Nanobody design against a YCII-related domain-containing protein

The binder covered a surface formed by two helical stretches and the neighbouring loops of a YCII-related domain-containing protein from Actinomycetes, where several glutamates lay among hydrophobic side chains. All structures and outcomes here were computed, so experiments might show different effects on binding.

Target sequence: MATFAVTYTYSDATTAGRDEHRPRHVEFLKSVFEEGLLVKSGPFGPEEAPGALLIIKGENKVEVETLMNRDPFHQNNLIDQREIRQWNIFFGADQN

Starting nanobody: QVQLVESGGGLVQPGGSLRLSCVASGFTSNFYQMNWFRQAPGKEREFVAGVLIFFGLEYYADSVKGRFTVSRDDAKNTVYLQMNSLKPEDTGVYYCKRSSRRTNDSLWGQGTQVTVSS

Folding the sequences together gives this model.
């Protein structure tokens, strides 16, 4: 098992769309959390460029990409840029 | 205890097909995934294909997309790997692996040999 850092970058053009789809987006993340695959997630703070960080567990990047493609934000083209990178935890590995 | 047993391997000519089975016993939760790996002589195990059971999502390594298909029969606690258009590069020992992050379980089967040779 590996850990992946998933980052979303949003544009202001998709703010209304994200507000519209947020309930389904939250339900998706809740199911990923309940399956034990979402460790932590949240939006970046208000002084940062709009976006989010999600810490996801998976066997490999293909699995994580396939799972995250089911995010309603992705399915409705509401994410300007998505990056999925394996994250090798040096400190804090057993705290979840 | 949970056990995984692979079967269906064998010798096949290039372009041929095989269907592998991974039978699981002792599953008490629908919070699991199952992945197929393979290991060629002198190489490390590599991911081939898998399924996230709860989400019903299948995924494949680029090297097998369009040729291999994962399927399952939940009544038999079995996951299948249908391998079509086999190439010599597909030769190796094929393993199934079950993982659940909620229970921290990770279990490997003992493997089944697949040999693609003319």
């Amino acid at each position: 098992m590996a850990t992946f850092a998933v980052t979303y970058t949003y544009s202001d053009a998709t703010t209304a769309g994200r507000d519209e789809h947020r309930p389904r987006h939250v339900e998706f993340l809740k199911s990923v959390f309940e399956e034990g695959l979402l460790v932590k997630s949240g939006p970046f703070g208000p002084e940062e460029a709009p976006g989010a960080l999600l810490i996801i567990k998976g066997e490999n990047k293909v699995e994580v990409e396939t799972l995250m493609n089911r995010d309603p934000f992705h399915q409705n083209n509401l994410i300007d840029q998505r990056e999925i990178r394996q994250w090798n935890i040096f400190f804090g590995a057993d705290q979840n | 205890q949970v056990q995984l047993v692979e079967s269906g391997g064998g010798l096949v000519q290039p372009g041929g097909s095989l269907r592998l089975s991974c039978v699981a016993s002792g599953f008490t939760s629908n919070f699991y995934q199952m992945n197929w790996f393979r290991q060629a002589p002198g190489k490390e195990r590599e991911f081939v294909a898998g399924v996230l059971i709860f989400f019903g999502l299948e995924y494949y390594a680029d090297s097998v997309k369009g040729r291999f298909t994962v399927s399952r029969d939940d009544a038999k606690n079995t996951v299948y790997l249908q391998m079509n258009s086999l190439k010599p590069e597909d030769t190796g020992v094929y393993y199934c692996k079950r993982s659940s992050r909620r229970t921290n379980d990770s279990l490997w089967g003992q493997g089944t040999q697949v040999t693609v040779s003319s």

Residues are numbered sequentially along each chain, without an antibody numbering scheme. At the start, the binder's CDR2 lay across the target's helices, from S31 to E35 and from V62 to R70, while CDR3 reached target M1, E34, L37 and E59. Each trial edited the binder and was compared with the baseline, the best design up to that point.

Trial 1. N30S/Q33R was predicted to bind more weakly. In CDR1, position 30 made no steady contact as either residue. Q33 had only grazed the target, whereas arginine packed against target M1 and E63 and formed a salt bridge with E63. Binder L52 also gained target L37. These added contacts did not explain the loss.

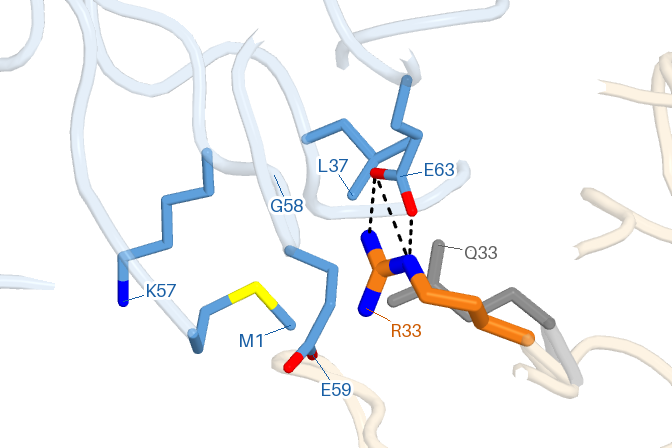
Q33R near target M1, E59 and E63, with the old side chain gray, the new one orange and target residues blue. Dashes in these pictures mark polar contacts in a single prediction; the text follows the consensus of the predictions, so the two can differ.

Trial 2. L57Y/R101D was predicted to bind far worse, and no reliable pose emerged. L57 in CDR2 had rested on target T66, L67 and R70, and R101 in CDR3 on target M1 and L37. Aspartate may have been repelled by nearby glutamates, though the tyrosine could also have contributed.

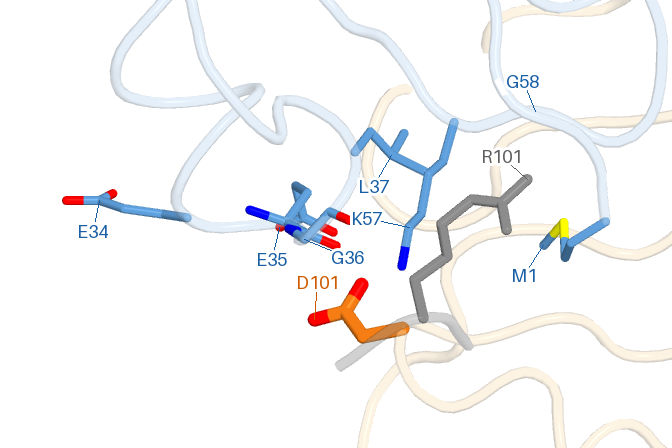
R101D overlaid on the earlier pose, near target M1, E34, E35 and L37.

Trial 3. L57Y/E58F was expected to be a weaker binder. Tyrosine kept target L67 and R70 but lost T66, which position 58 only brushed before and after. Binder Y32 gained contacts with target M1, L37 and E63, yet the ring at 57 may have fitted the helix less well than leucine.

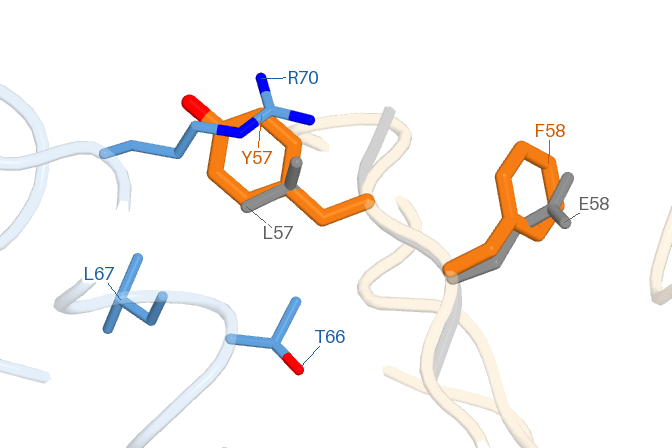
L57Y/E58F beside target T66, L67 and R70.

Trial 4. G56N/S106D was predicted to bind more tightly and became the baseline. Neither position 56 in CDR2 nor 106 in CDR3 touched the target steadily before or after, so direct contacts did not account for the gain.

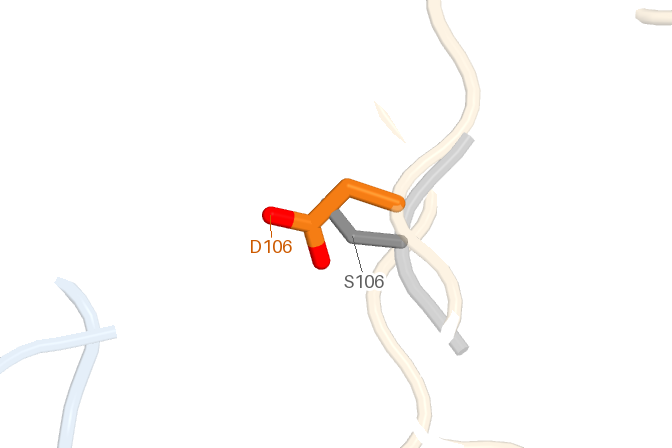
S106D, with no target residue close enough to be drawn.

Trial 5. For N35R/R102I, the predicted effect was strongly negative, with the binder's placement left uncertain. N35 in CDR1 had made only glancing contact with target E59, and binder R102 had no steady partner in this baseline. A long arginine at 35 may have crowded the interface, despite its suitable charge.

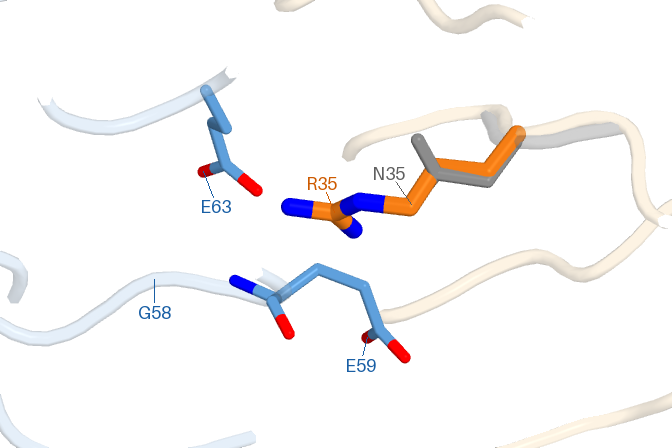
N35R overlaid on the earlier pose, near target G58, E59 and E63.

Trial 6. F55Y/S99R was predicted to bind worse. F55 in CDR2 had packed against target S31, V32, E35 and L67. Tyrosine kept the last two but traded packing on S31 and V32 for hydrogen bonds, while R99 in CDR3 settled against target M1. The new bonds may not have repaid the cost of taking a hydroxyl out of water.

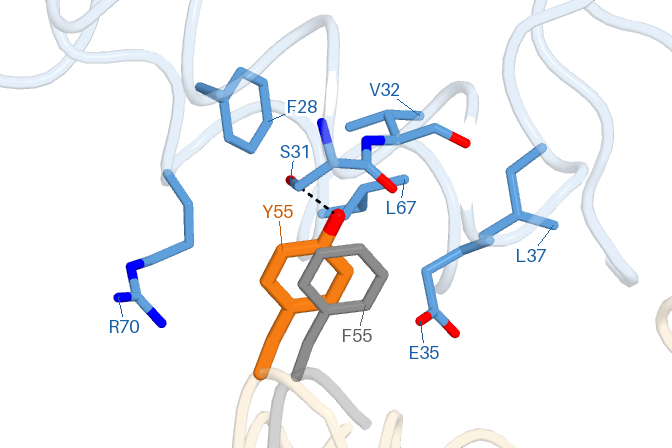
F55Y among target S31, V32, E35 and L67.

Trial 7. L57H/R102K was predicted to be very damaging and could not be placed with confidence. The edit at 102 kept the charge at a position without steady contacts. Suspicion therefore fell more on histidine, a polar replacement for the leucine against target T66, L67 and R70.

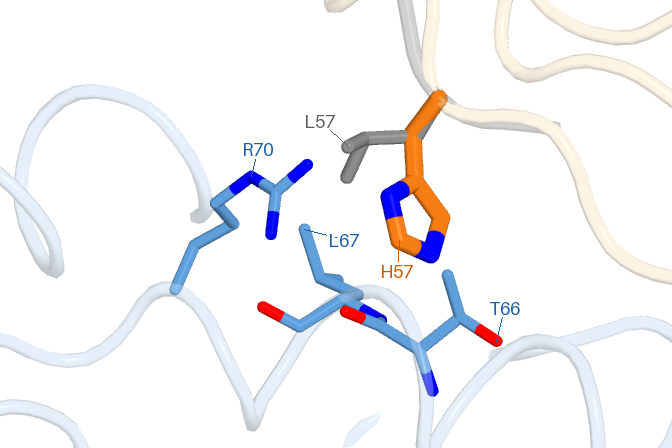
L57H overlaid on the earlier pose, beside target T66, L67 and R70.

Trial 8. Q33Y/R101K was expected to be a much weaker binder, with no dependable pose. In the baseline, Q33 hydrogen-bonded to target E63 and R101 lay against target E35 and G36. Tyrosine may have been too bulky to keep that bond, and lysine lacked arginine's broad, flat end.

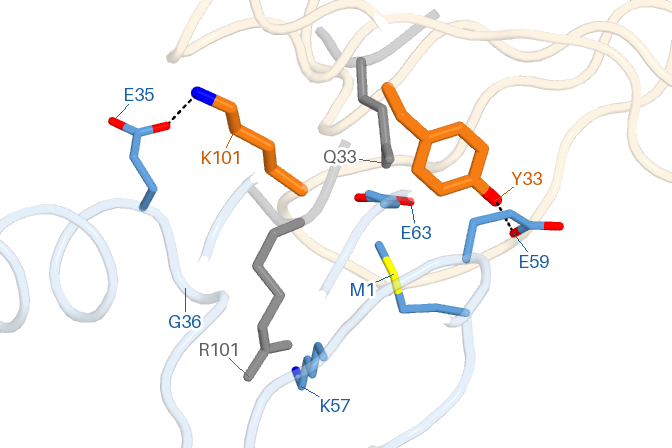
Q33Y/R101K near target M1, E35, G36, E59 and E63.

Trial 9. F54L/Y59F was predicted to bind far more weakly and yielded no trustworthy pose. In CDR2, F54 had lain on target E35, and Y59 on target V62, E63 and T66. The missing hydroxyl at 59 or the smaller side chain at 54 could have been responsible.

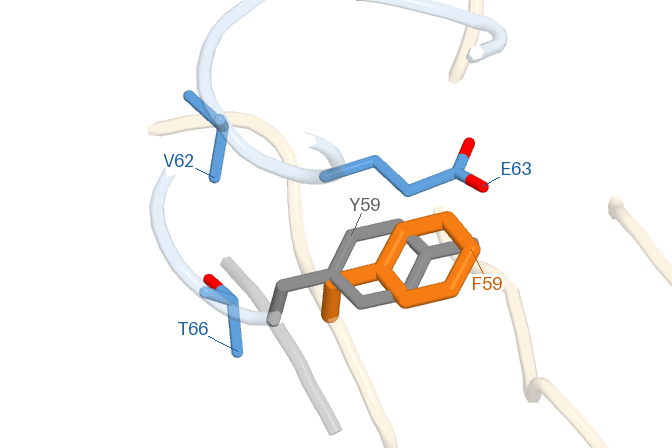
Y59F beside target V62, E63 and T66.

Trial 10. The predicted effect of F54L/L57W was also strongly negative, and the pose was unresolved. The binder again lost the ring that had covered target E35. Tryptophan may also have been too large for leucine's place against target T66, L67 and R70.

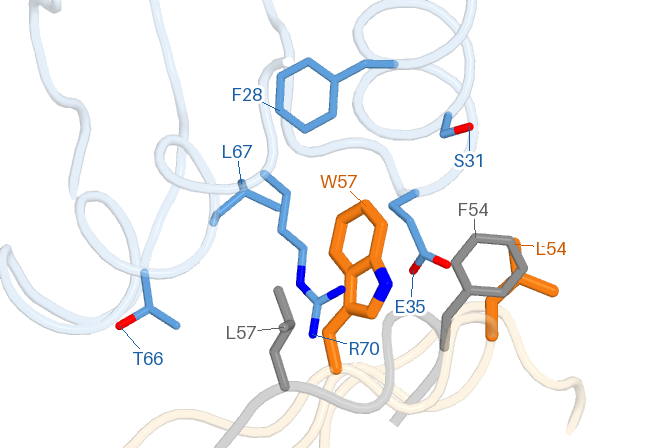
F54L/L57W near target E35, T66, L67 and R70.

Trial 11. F54Y/Y59R was predicted to bind much worse, without a convincing pose. Position 54 kept the ring that had met target E35, but 59 lost the one spanning target V62, E63 and T66. A flexible arginine was perhaps a poor substitute for that flat packing surface.

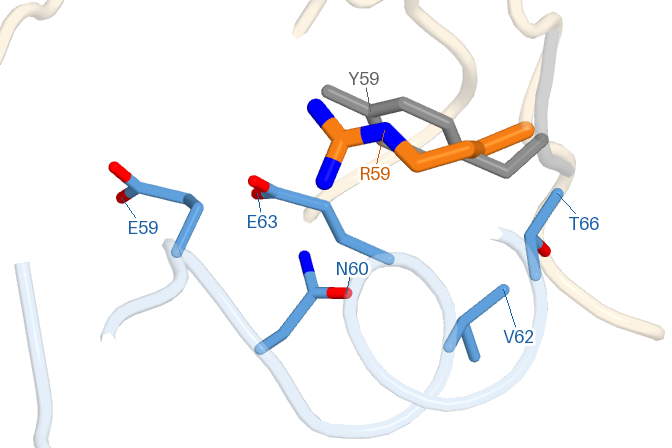
Y59R overlaid on the earlier pose, near target V62, E63 and T66.

Trial 12. Y59H/K97N was predicted to be highly damaging and left the pose in doubt. Asparagine removed the charge behind the salt bridge from K97 in CDR3 to target E59. Histidine offered a smaller ring to target V62, E63 and T66, and either loss could have mattered.

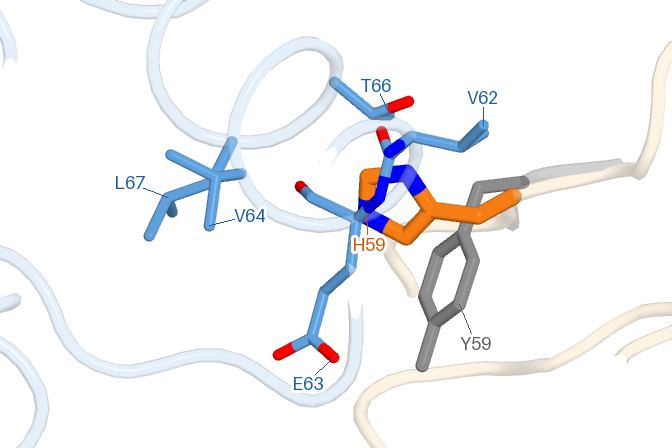
Y59H overlaid on the earlier pose, near target V62, E63 and T66.

Trial 13. N35H/R101Q was expected to be a far weaker binder and had no reliable placement. Glutamine removed a positive charge beside target E35 and G36, while histidine added bulk where binder N35 had just reached target E59. Every replacement of R101 had fared badly, though always alongside another edit.

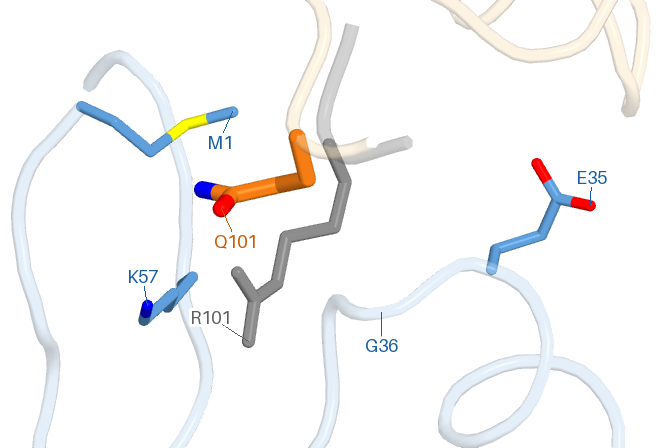
R101Q overlaid on the earlier pose, near target M1, E35 and G36.

Trial 14. Y32L/Q33R was predicted to bind better and became the baseline. Y32 in CDR1 had lacked a steady contact, but leucine packed against target L37, as binder L52 now did too. R33 replaced a hydrogen bond to target E63 with a salt bridge and lay against target E59. Since Q33R had also appeared in the unsuccessful trial 1, any benefit from it probably depended on the accompanying edits.

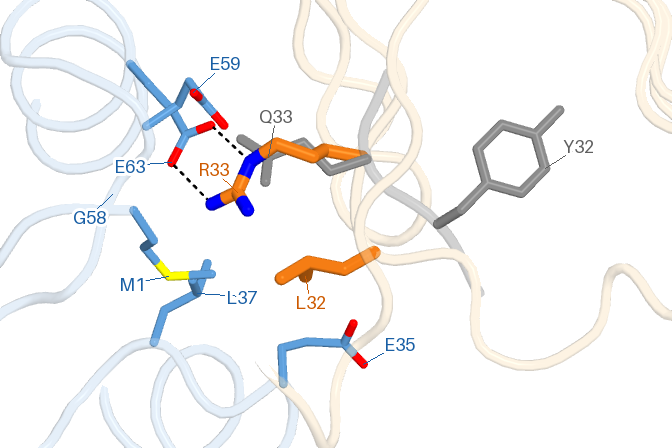
Y32L/Q33R near target L37, E59 and E63.

Trial 15. F54R/F55L was predicted to be advantageous and was carried forward. R54 kept the packing on target E35 and added a salt bridge. L55 retained E35 and a backbone hydrogen bond to target R70, but gave up target S31, V32 and L67. Binder F47 gained target V62, N56 gained a backbone bond to target R70, and L52 lost target L67. The new charge pairing plausibly outweighed the lost packing, though neither edit was tested alone.

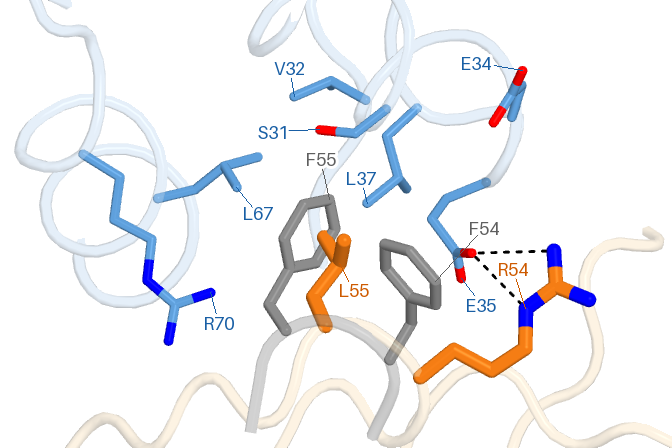
F54R/F55L near target S31, V32, E35, L67 and R70.

Trial 16. N30S/L57V was predicted to be tolerated, with about the same binding, and the baseline stayed. Position 30 still had no steady contact, and valine kept target T66, L67 and R70, suggesting that a compact aliphatic side chain sufficed. Binder L52 regained target L67, while L55 gained target S31 but lost its backbone bond to R70.

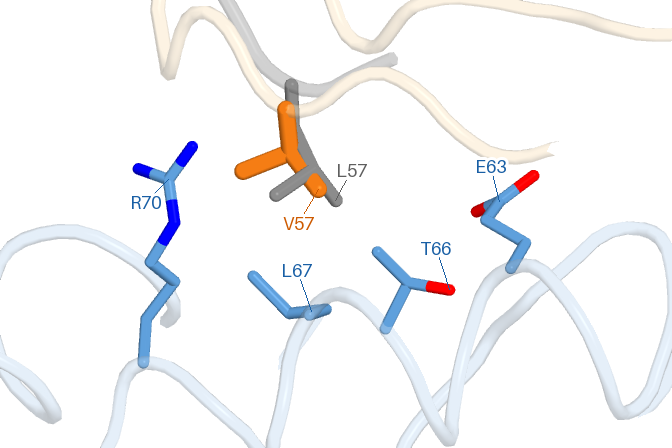
L57V beside target T66, L67 and R70.

Trial 17. L32F/R33F was predicted to bind far more weakly. Neither phenylalanine held a steady contact, so the packing on target L37 and E59 and the salt bridge to target E63 disappeared from these positions. Binder L52 also lost E63. A new hydrogen bond from binder S99 to target E59 apparently compensated little.

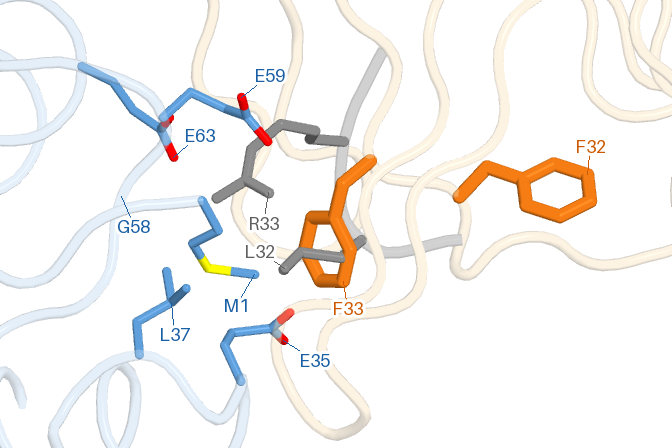
L32F/R33F near target L37, E59 and E63.

Trial 18. L52V/K97R was predicted to bind worse. Valine in CDR2 still touched target L37 and E63, and arginine kept the salt bridge to target E59. The unchanged partners left the result unexplained, although a less snug fit was possible.

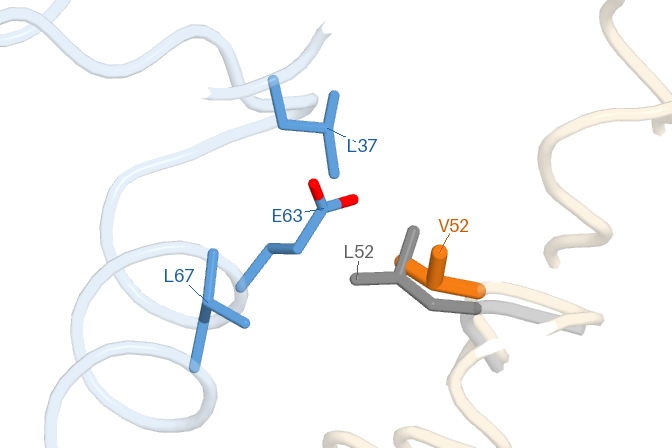
L52V near target L37, E63 and L67.

Trial 19. R33I/S99A had a large negative predicted effect and gave no credible pose. Binder S99 had only skimmed target E59, whereas R33 had packed against it and paired with target E63. Putting a hydrophobic residue beside these two carboxylates was the likelier cause.

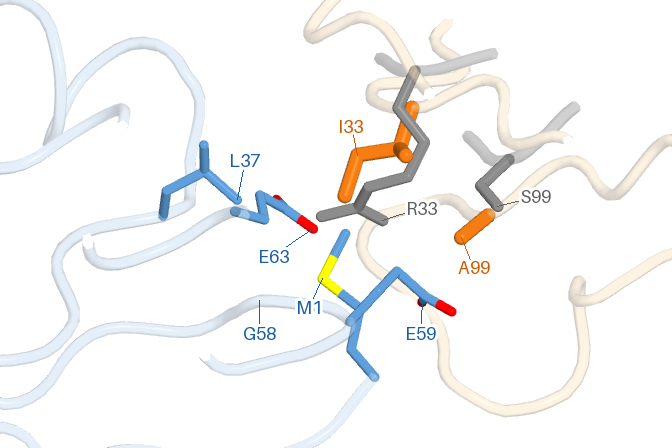
R33I/S99A near target E59 and E63.

The best design came from trial 15 and carried Y32L/Q33R/F54R/F55L/G56N/S106D. It was predicted to bind far better than the starting nanobody, with a confidently modelled interface.

Final nanobody: QVQLVESGGGLVQPGGSLRLSCVASGFTSNFLRMNWFRQAPGKEREFVAGVLIRLNLEYYADSVKGRFTVSRDDAKNTVYLQMNSLKPEDTGVYYCKRSSRRTNDDLWGQGTQVTVSS

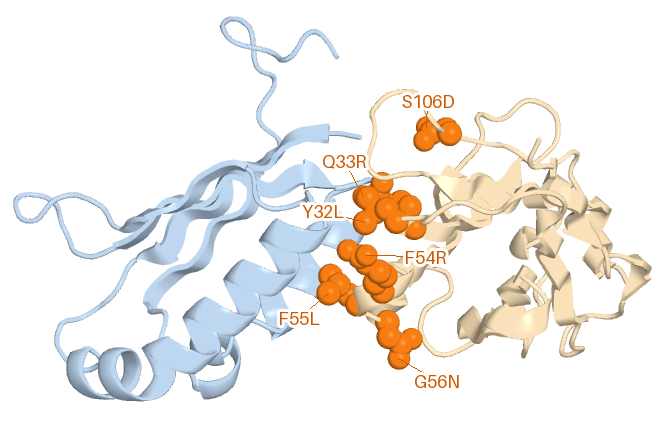
The final complex, with the target pale blue, the binder pale orange and side chains that differ from the start as orange spheres.

The predictions favored positive side chains facing the target's glutamates: binder R33 at E63, K97 at E59, and R54 and R101 at E35. Between these charges, they favored leucines at binder positions 32 and 52 against target L37, and leucine or valine at 57 against target T66, L67 and R70. Binder Y59 covered target V62, E63 and T66 and hydrogen-bonded to E63, while framework F47 lay on target N60 and V62. Binder L55 and N56 held target R70 through backbone hydrogen bonds.

The predictions disfavored designs with rings at binder position 57, aromatic or aliphatic residues at 33, larger residues at 35, or replacements of Y59, K97 or R101. Extra contacts or positive charge did not guarantee a predicted gain. Because all edits came in pairs, these preferences for single positions remained inferences.